Researcher: What is the target, and what are we starting from?

Modeller: It is an S-adenosyl-L-methionine methyltransferase from Alphaproteobacteria, and the sequence may be only one domain of it. Enzymes of this kind transfer a methyl group from S-adenosyl-L-methionine to a substrate. The binder is a minibinder of 83 residues.

Target sequence: MSRLDSFIRRMTAQKILLERIAEWIAPVAGPVLELGLGNGRTFDHLREILPGREIFAFDRNLYCHPSCVPDDHHMIVGEIRETLEFCGPRIGAKAALIHCDLGSGDPTTDLATCAWLSPLIDRHLGPGGYVLSGLQLDLDGFDPMDLPEGIRPGRYHLYRKHG

Starting binder: SESLSEVIKSKIEQVILKNNPELASSPSVKAVFKAEDEDEMIDYLFEVIDEAGYADKLIEMYKEHADEMDQEEFIREFMESLQ

Backbone model:
Amino acid sequence: MSRLDSFIRRMTAQKILLERIAEWIAPVAGPVLELGLGNGRTFDHLREILPGREIFAFDRNLYCHPSCVPDDHHMIVGEIRETLEFCGPRIGAKAALIHCDLGSGDPTTDLATCAWLSPLIDRHLGPGGYVLSGLQLDLDGFDPMDLPEGIRPGRYHLYRKHG
Amino acid sequence: SESLSEVIKSKIEQVILKNNPELASSPSVKAVFKAEDEDEMIDYLFEVIDEAGYADKLIEMYKEHADEMDQEEFIREFMESLQ
């Protein structure tokens, strides 16, 4: 499989997952938390498919394409471990979706991230809300979900919080 | 004709960085220019394309034309189509 094929497959799978989740959260109250802004592509797509819903982006740095930049109120710059710890008053509600794009690929680093991130995700996600993560998480009180047909397991992890 | 490496670097400088001057400090852009061979360069190129906002254009061209050409031909044609 070519490097081009692998890149296209990755981009297509992520887009499909976000679009499906957008349908599923229609009856679920709350904003979306985008953990890891990067180039802003997924944040921009989320704005397009969820036009009436608040989306808060979290990143250490703001390196995204100018057309994808969140407005100042919805861009939370800083170490995510700290900003996610203290963002409650700014967000003002439990989230309907948390999208986590924080995996490093190194197992030791990712295990450490899972340990501090999982309880924060649980705290900020509302009942019946969803988590989409490139990092495997340890979420007590959540159901792991099967991915839609045609999406390879292991790259993306999908969870739903009990109601 | 130009090598794929030369096309990639030229289009990054002449089109992508011109239209997105903030990407001059991008680690992915720097990695393209530091790459030791074309395979390494391609690894970083796709991140640059995504950062510059061209991912949807790339996906659409892939759907229409990928079965008609190999990877190098595809990348060359895509890069040369950038304005």

Researcher: Where does the binder sit, and what does that site look like?

Modeller: Mostly against the target's first helix. Leu4, Phe7, Ile8 and Met11 offer a greasy surface, with positive charge around it from Arg3, Arg10, Lys15 and Arg41. Asn39 and His65 add polar loop contacts. On the starting binder, Phe46, Leu58, Ile59, Tyr62 and Phe74 supply nonpolar contacts, Asp43, Glu47 and Asp50 pair with arginines, and Gln71 hydrogen-bonds to the target's backbone at Arg3 and Leu4. Every structure and every binding effect we discuss is computed, not measured, so take each one as a prediction.

Researcher: Start with helix 4 of the binder. What do Phe46 to Trp and Glu51 to His do together?

Modeller: This candidate is predicted to bind worse, so the starting design remains the running best. Phe46 had packed against target Arg3, Leu4 and Phe7, and Glu51 against Asn39. The model finds no reliable placement for the new pair. Trp is bulkier than Phe and His gives up Glu's negative charge, but the result cannot be divided between them.

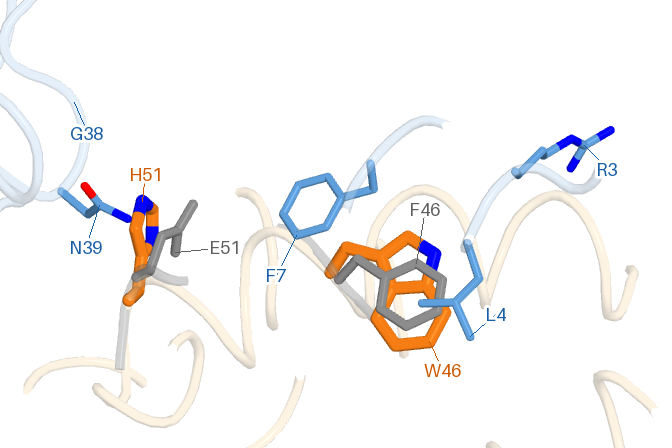
Close-up of Phe46 to Trp and Glu51 to His, with the old side chains gray, the new ones orange, and target residues Arg3, Leu4, Phe7, Gly38 and Asn39 blue. Dashes in these pictures mark polar contacts in a single prediction; the text goes by what most predictions agree on, which may be fewer bonds.

Researcher: What if Phe46 becomes Leu, with nothing else altered?

Modeller: Predicted binding is about the same, and the running best stands. Leu46 keeps the packing on Leu4 and Phe7 but loses Arg3, and Ile42 also loses its contact there. Binder Gln71 gains a hydrogen bond to Ser2. A smaller nonpolar side chain probably still suits this greasy patch.

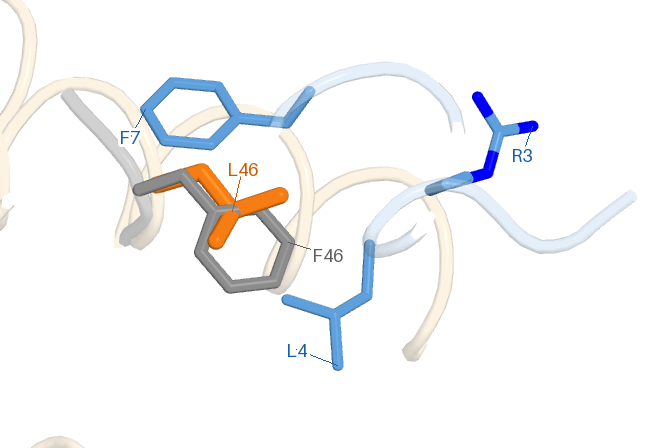
Close-up of Phe46 to Leu beside target residues Arg3, Leu4 and Phe7.

Researcher: And Phe46 to Tyr, alongside Leu58 to Ile in helix 5?

Modeller: The modelled interface deteriorates, and the running best is unchanged. The original Phe46 and Leu58 both pack on Phe7, with Leu58 also reaching Ile8. With both swaps made, the binder has no dependable modelled position. Tyr brings a polar hydroxyl to a largely nonpolar patch, which may not help, but Leu58 to Ile could equally be responsible.

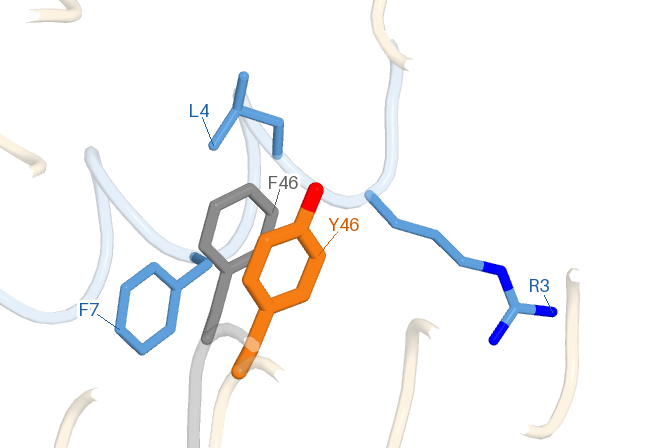
Close-up of Phe46 to Tyr beside target residues Arg3, Leu4 and Phe7.

Researcher: Next, Asn20 to Ser in a binder loop, with Phe46 to Ile.

Modeller: That candidate is inferior by the score and is not carried forward. Asn20 had hydrogen-bonded to target His65, while Phe46 had its usual packing. Neither replacement has a trustworthy modelled contact. Ile is nonpolar and about as large as Leu, so size and greasiness alone don't explain the loss, and the Asn20 swap may contribute.

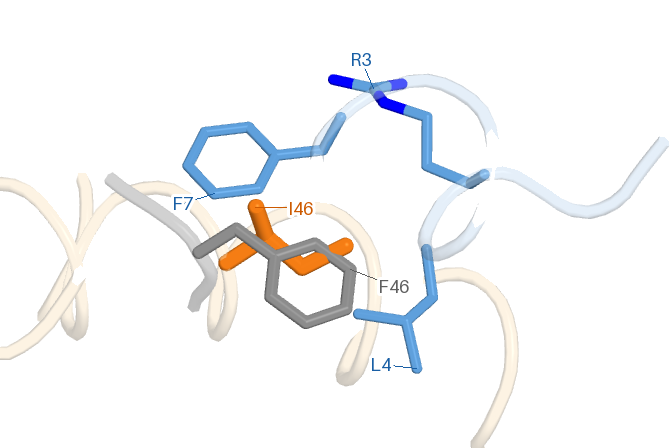
Close-up of Phe46 to Ile beside target residues Arg3, Leu4 and Phe7.

Researcher: Now Glu22 to Leu in helix 2 and Gln71 to Glu in helix 6.

Modeller: Predicted binding hardly moves, so the running best holds. Leu22 packs on target Tyr63 where Glu22 had packed on Pro66. Glu71 keeps Gln71's hydrogen bonds to the backbone of Arg3 and Leu4 and adds a salt bridge with Arg3. Asp43 loses its packing on Arg3. Since Asp43 already paired with that arginine, a second acid there may add little.

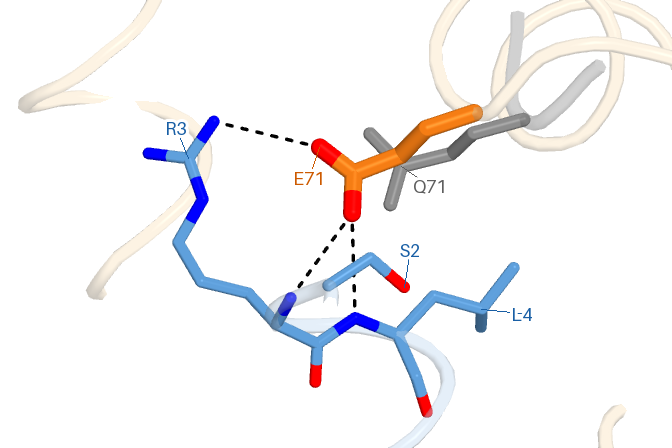
Close-up of Gln71 to Glu beside target residues Ser2, Arg3 and Leu4.

Researcher: Staying in helix 4, how do Asp43 to Thr and Ala52 to Leu fare?

Modeller: Together they are predicted to improve binding, and this candidate becomes the running best. The contacts don't show why: Asp43's salt bridge with Arg3 is gone, Thr43 only grazes that residue, and Leu52 lies at the edge of His65 much as Ala52 did. Neither swap can be credited alone.

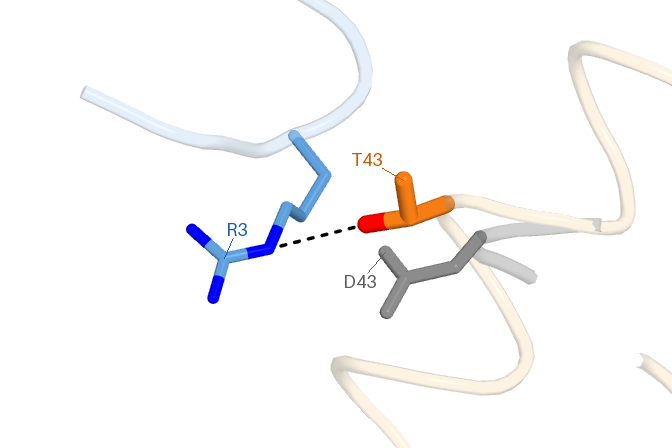
Close-up of Asp43 to Thr beside target residue Arg3.

Researcher: On that new background, what about Glu47 to Gln and Asp50 to Asn?

Modeller: Predicted binding is far worse, so both are dropped. Glu47 had a salt bridge with Arg10. Asp50 had one with Arg41, plus hydrogen bonds to Asn39 from both its side chain and its backbone. The variant has no convincing modelled pose. Removing Asp50's negative charge beside Arg41 is a plausible cause, though the paired swap prevents a firm assignment.

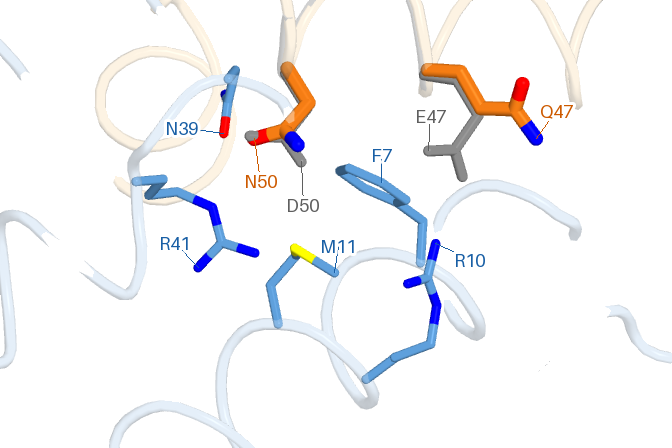
Close-up of Asp50 to Asn and Glu47 to Gln, laid onto the earlier design's pose, with target residues Phe7, Arg10, Met11, Asn39 and Arg41.

Researcher: Try Phe46 to Leu again, this time with Ala55 to Val in helix 5.

Modeller: The modelled interface improves, and this version takes over as the running best. Leu46 again packs on Leu4 and Phe7 without Arg3, and Ile42 loses Arg3 too. Ala55 had only brushed Arg41, whereas Val55 packs on Phe7, Met11 and Arg41. Val's larger nonpolar surface may help, but this pair doesn't isolate it.

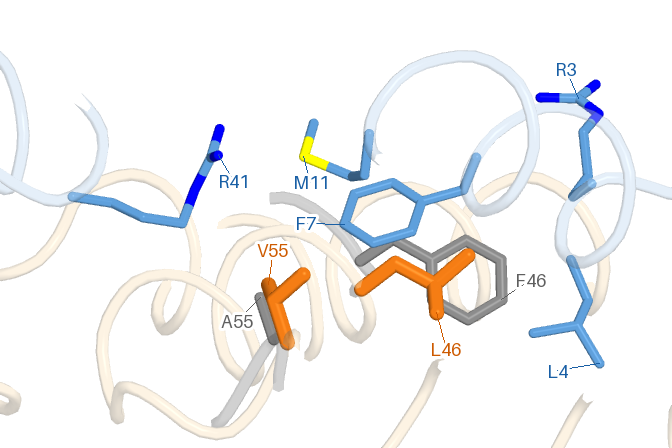
Close-up of Phe46 to Leu and Ala55 to Val beside target residues Arg3, Leu4, Phe7, Met11 and Arg41.

Researcher: Then Glu22 to Ile, with Glu51 to Gln?

Modeller: There is no meaningful predicted change, and the running best stays put. Glu22 had touched Pro66 only lightly, and Ile22 has no lasting contact. Glu51 had skimmed Asn39 and His65, and Gln51 still grazes Asn39. With so little contact before or after, a small effect is unsurprising.

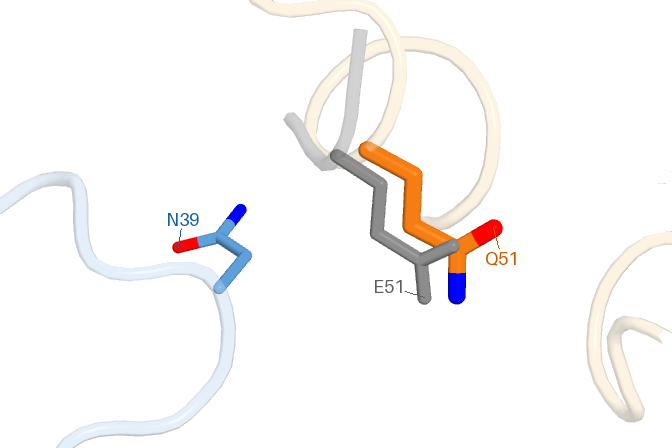
Close-up of Glu51 to Gln beside target residue Asn39.

Researcher: What does Glu51 to Asp do by itself?

Modeller: It is predicted to boost binding and is carried forward as the running best. Glu51 made only marginal contact, but Asp51 hydrogen-bonds to Asn39, while its backbone hydrogen-bonds to His65. The shorter acidic side chain seems to suit this polar corner better. As a lone swap, it earns the credit.

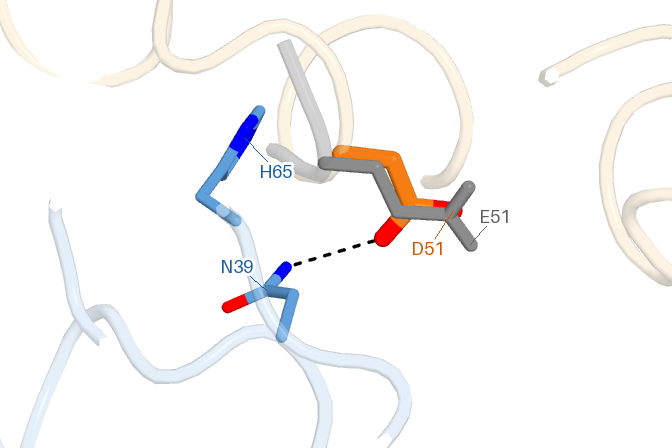
Close-up of Glu51 to Asp beside target residues Asn39 and His65.

Researcher: Does Asp51 back to Glu, joined by Leu52 to Ala, change the picture?

Modeller: The candidate is predicted to bind worse, leaving the running best in place. Glu51 loses both hydrogen bonds and returns to light contact with Asn39 and His65. Ala52, like Leu52, hardly meets His65, while Leu46 gains packing on Arg3. The longer acid's lost hydrogen bonds are a likely factor, but Leu52 to Ala may matter as well.

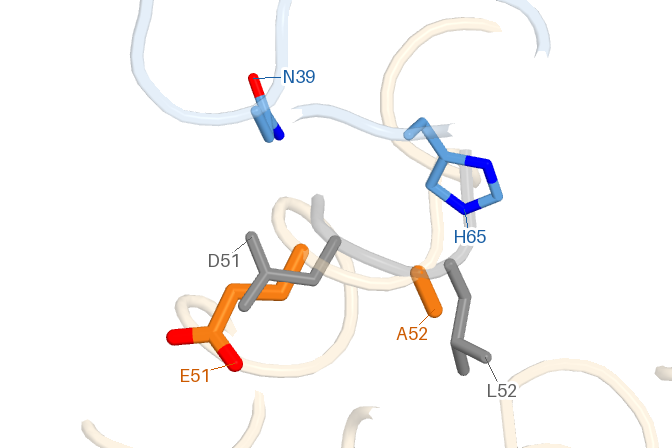
Close-up of Asp51 to Glu and Leu52 to Ala beside target residues Asn39 and His65.

Researcher: Consider Asp56 to Asn in helix 5, paired with Phe74 to Arg in helix 6.

Modeller: This pair is predicted to impair binding severely, and the running best survives. Asp56 had a salt bridge with Lys15; uncharged Asn56 cannot replace it and has no stable contact. Arg74 still packs on Leu4, as Phe74 did. Elsewhere, Ile59 gains packing on Ile8, and Glu47 loses its bridge to Arg10. The lost charge pair at Lys15 probably contributes, but Arg74 isn't cleared.

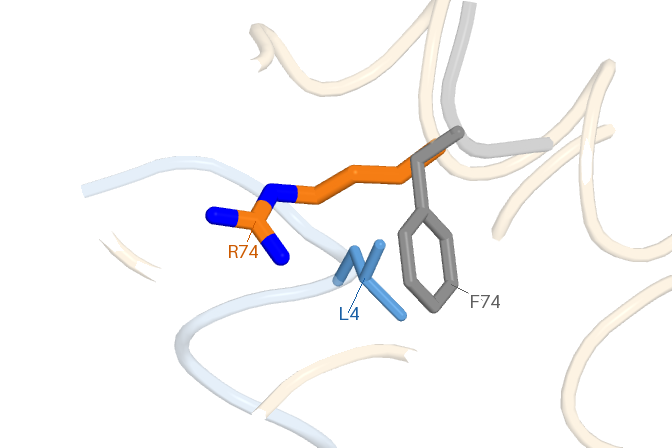
Close-up of Phe74 to Arg beside target residue Leu4.

Researcher: How about Lys30 to Leu in helix 3?

Modeller: By the score it is a near tie, so the running best is kept. Neither Lys30 nor Leu30 has a steady contact with the target, which fits the flat result. The model also drops the Glu47 salt bridge with Arg10, with no clear predicted penalty.

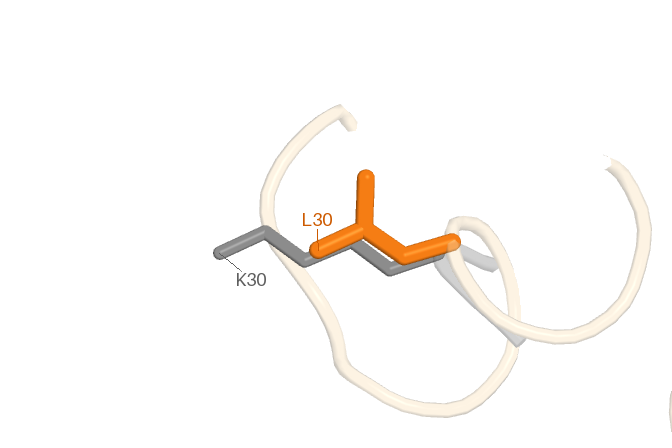
Close-up of Lys30 to Leu, with no target residue close enough to be drawn.

Researcher: And Ile59 to Tyr with Gln71 to Ile?

Modeller: Predicted binding becomes much worse, and neither swap is adopted. Ile59 had lightly touched Ile8, Met11 and Thr12. Gln71 had packed on Ser2 and Leu4, with hydrogen bonds to Ser2 and to the backbone of Arg3 and Leu4. The new version has no confident placement. Ile71's side chain cannot make hydrogen bonds, a likely part of the loss, though Tyr59 could share the blame.

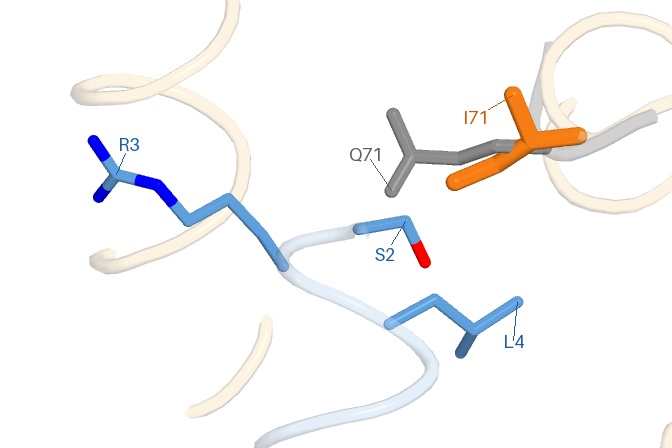
Close-up of Gln71 to Ile, laid onto the earlier design's pose, with target residues Ser2, Arg3 and Leu4.

Researcher: What if Thr43 returns to Asp while Asp51 becomes Glu?

Modeller: The candidate is inferior by the score, so the running best remains. Asp43 forms a salt bridge with Arg3 in place of Thr43's hydrogen bond, and Ile42 regains packing there. Glu51 again loses the hydrogen bonds to Asn39 and His65. The recovered charge pair evidently doesn't offset whatever the two swaps cost together.

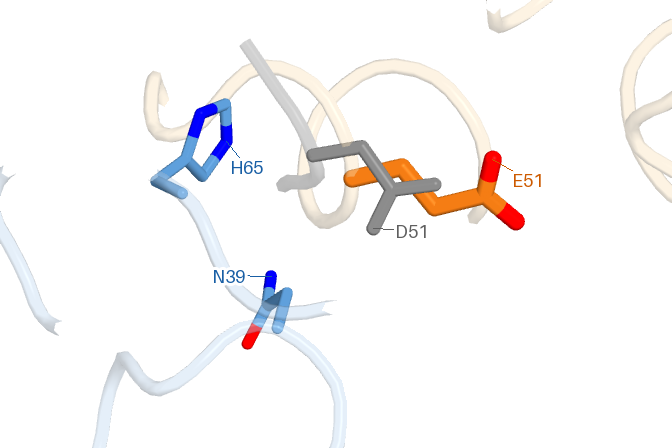
Close-up of Asp51 to Glu beside target residues Asn39 and His65.

Researcher: Now Asp51 to Ser and Val55 to Ala.

Modeller: They are predicted to diminish binding greatly, and the running best is untouched. Ser51 only skims Asn39 and His65, while Ala55 keeps a faint touch on Arg41 and loses Phe7 and Met11. Asp50 gains packing on Phe7, but Leu58 loses Leu4. Less nonpolar surface at 55 and no acid at 51 may both hurt; their shares are unknown.

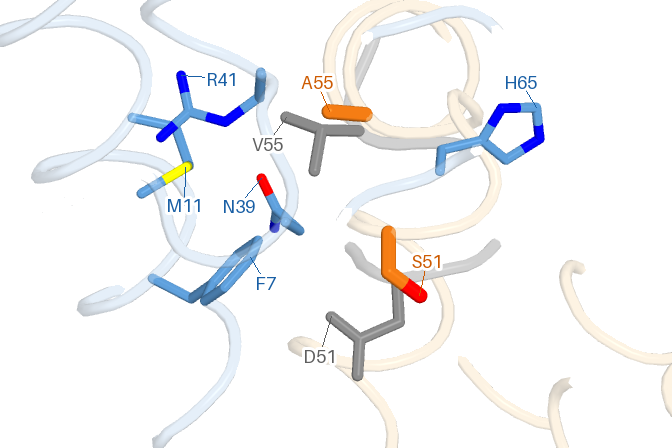
Close-up of Val55 to Ala and Asp51 to Ser beside target residues Phe7, Met11, Asn39, Arg41 and His65.

Researcher: Next come Ser28 to Asn in helix 3 and Glu47 to Lys in helix 4.

Modeller: The pair is superior by the score and becomes the running best. The contacts offer no explanation: residue 28 has no steady contact before or after, and Lys47 gives up Glu47's salt bridge with Arg10 without gaining a steady one. At least in this pairing, that bridge looks dispensable.

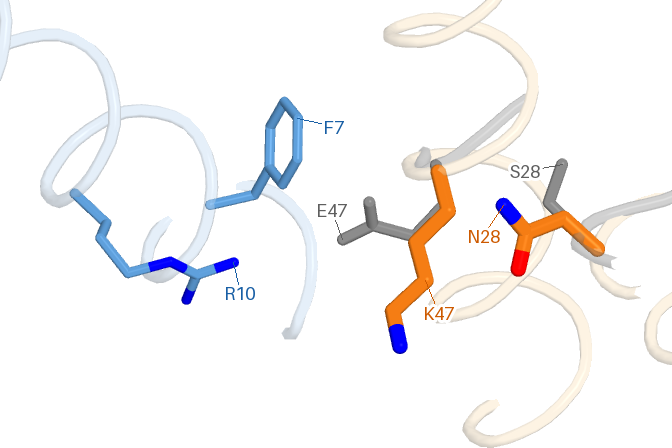
Close-up of Glu47 to Lys and Ser28 to Asn beside target residues Phe7 and Arg10.

Researcher: So which design finishes ahead?

Modeller: That candidate is the overall best, and it is predicted to bind far better than the starting design. It carries Ser28 to Asn, Asp43 to Thr, Phe46 to Leu, Glu47 to Lys, Glu51 to Asp, Ala52 to Leu and Ala55 to Val. Its interface is modelled with confidence.

Final binder: SESLSEVIKSKIEQVILKNNPELASSPNVKAVFKAEDEDEMITYLLKVIDDLGYVDKLIEMYKEHADEMDQEEFIREFMESLQ

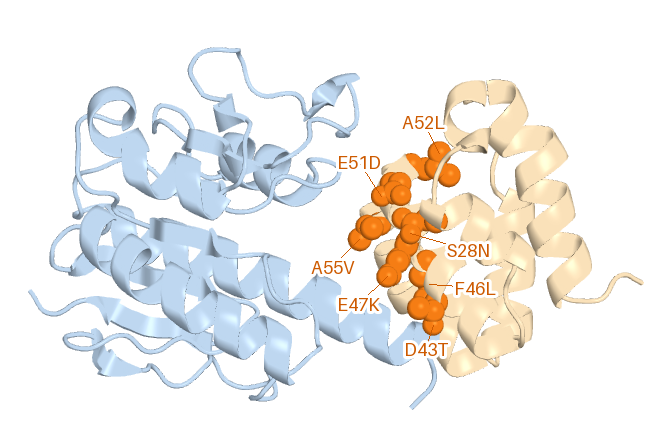
The whole final complex, with the target pale blue, the binder pale orange, and the side chains that differ from the start shown as orange spheres.

Researcher: What does this target want from a binder?

Modeller: The predictions favor nonpolar side chains against the first helix, with well-placed acids around them. Leu46, Val55 and Leu58 cover Leu4, Phe7, Ile8 and Met11 between them. Leu at 46 is tolerated alone, while Trp, Tyr and Ile there appear only in losing pairs. Val at 55 is favored over Ala, though always alongside another swap. Tyr62 packs on the same helix and hydrogen-bonds to Asp5, but no replacement tests it.

Researcher: And the polar positions?

Modeller: Asp51 has the clearest support: it wins alone, and each later candidate that replaces it does worse. Keeping Asp50 near Arg41 and Asn39, and Asp56 near Lys15, looks prudent, since neutral replacements appear in badly losing pairs. At 71, a side chain that can hydrogen-bond is favored: Glu is tolerated in its pair, while Ile belongs to a heavy loss. Not every acid is needed, however, as the winning pairs that remove Asp43 and Glu47 show. What to avoid is giving up the acids at 50, 51 and 56, or shrinking Val55, just to gain a contact elsewhere.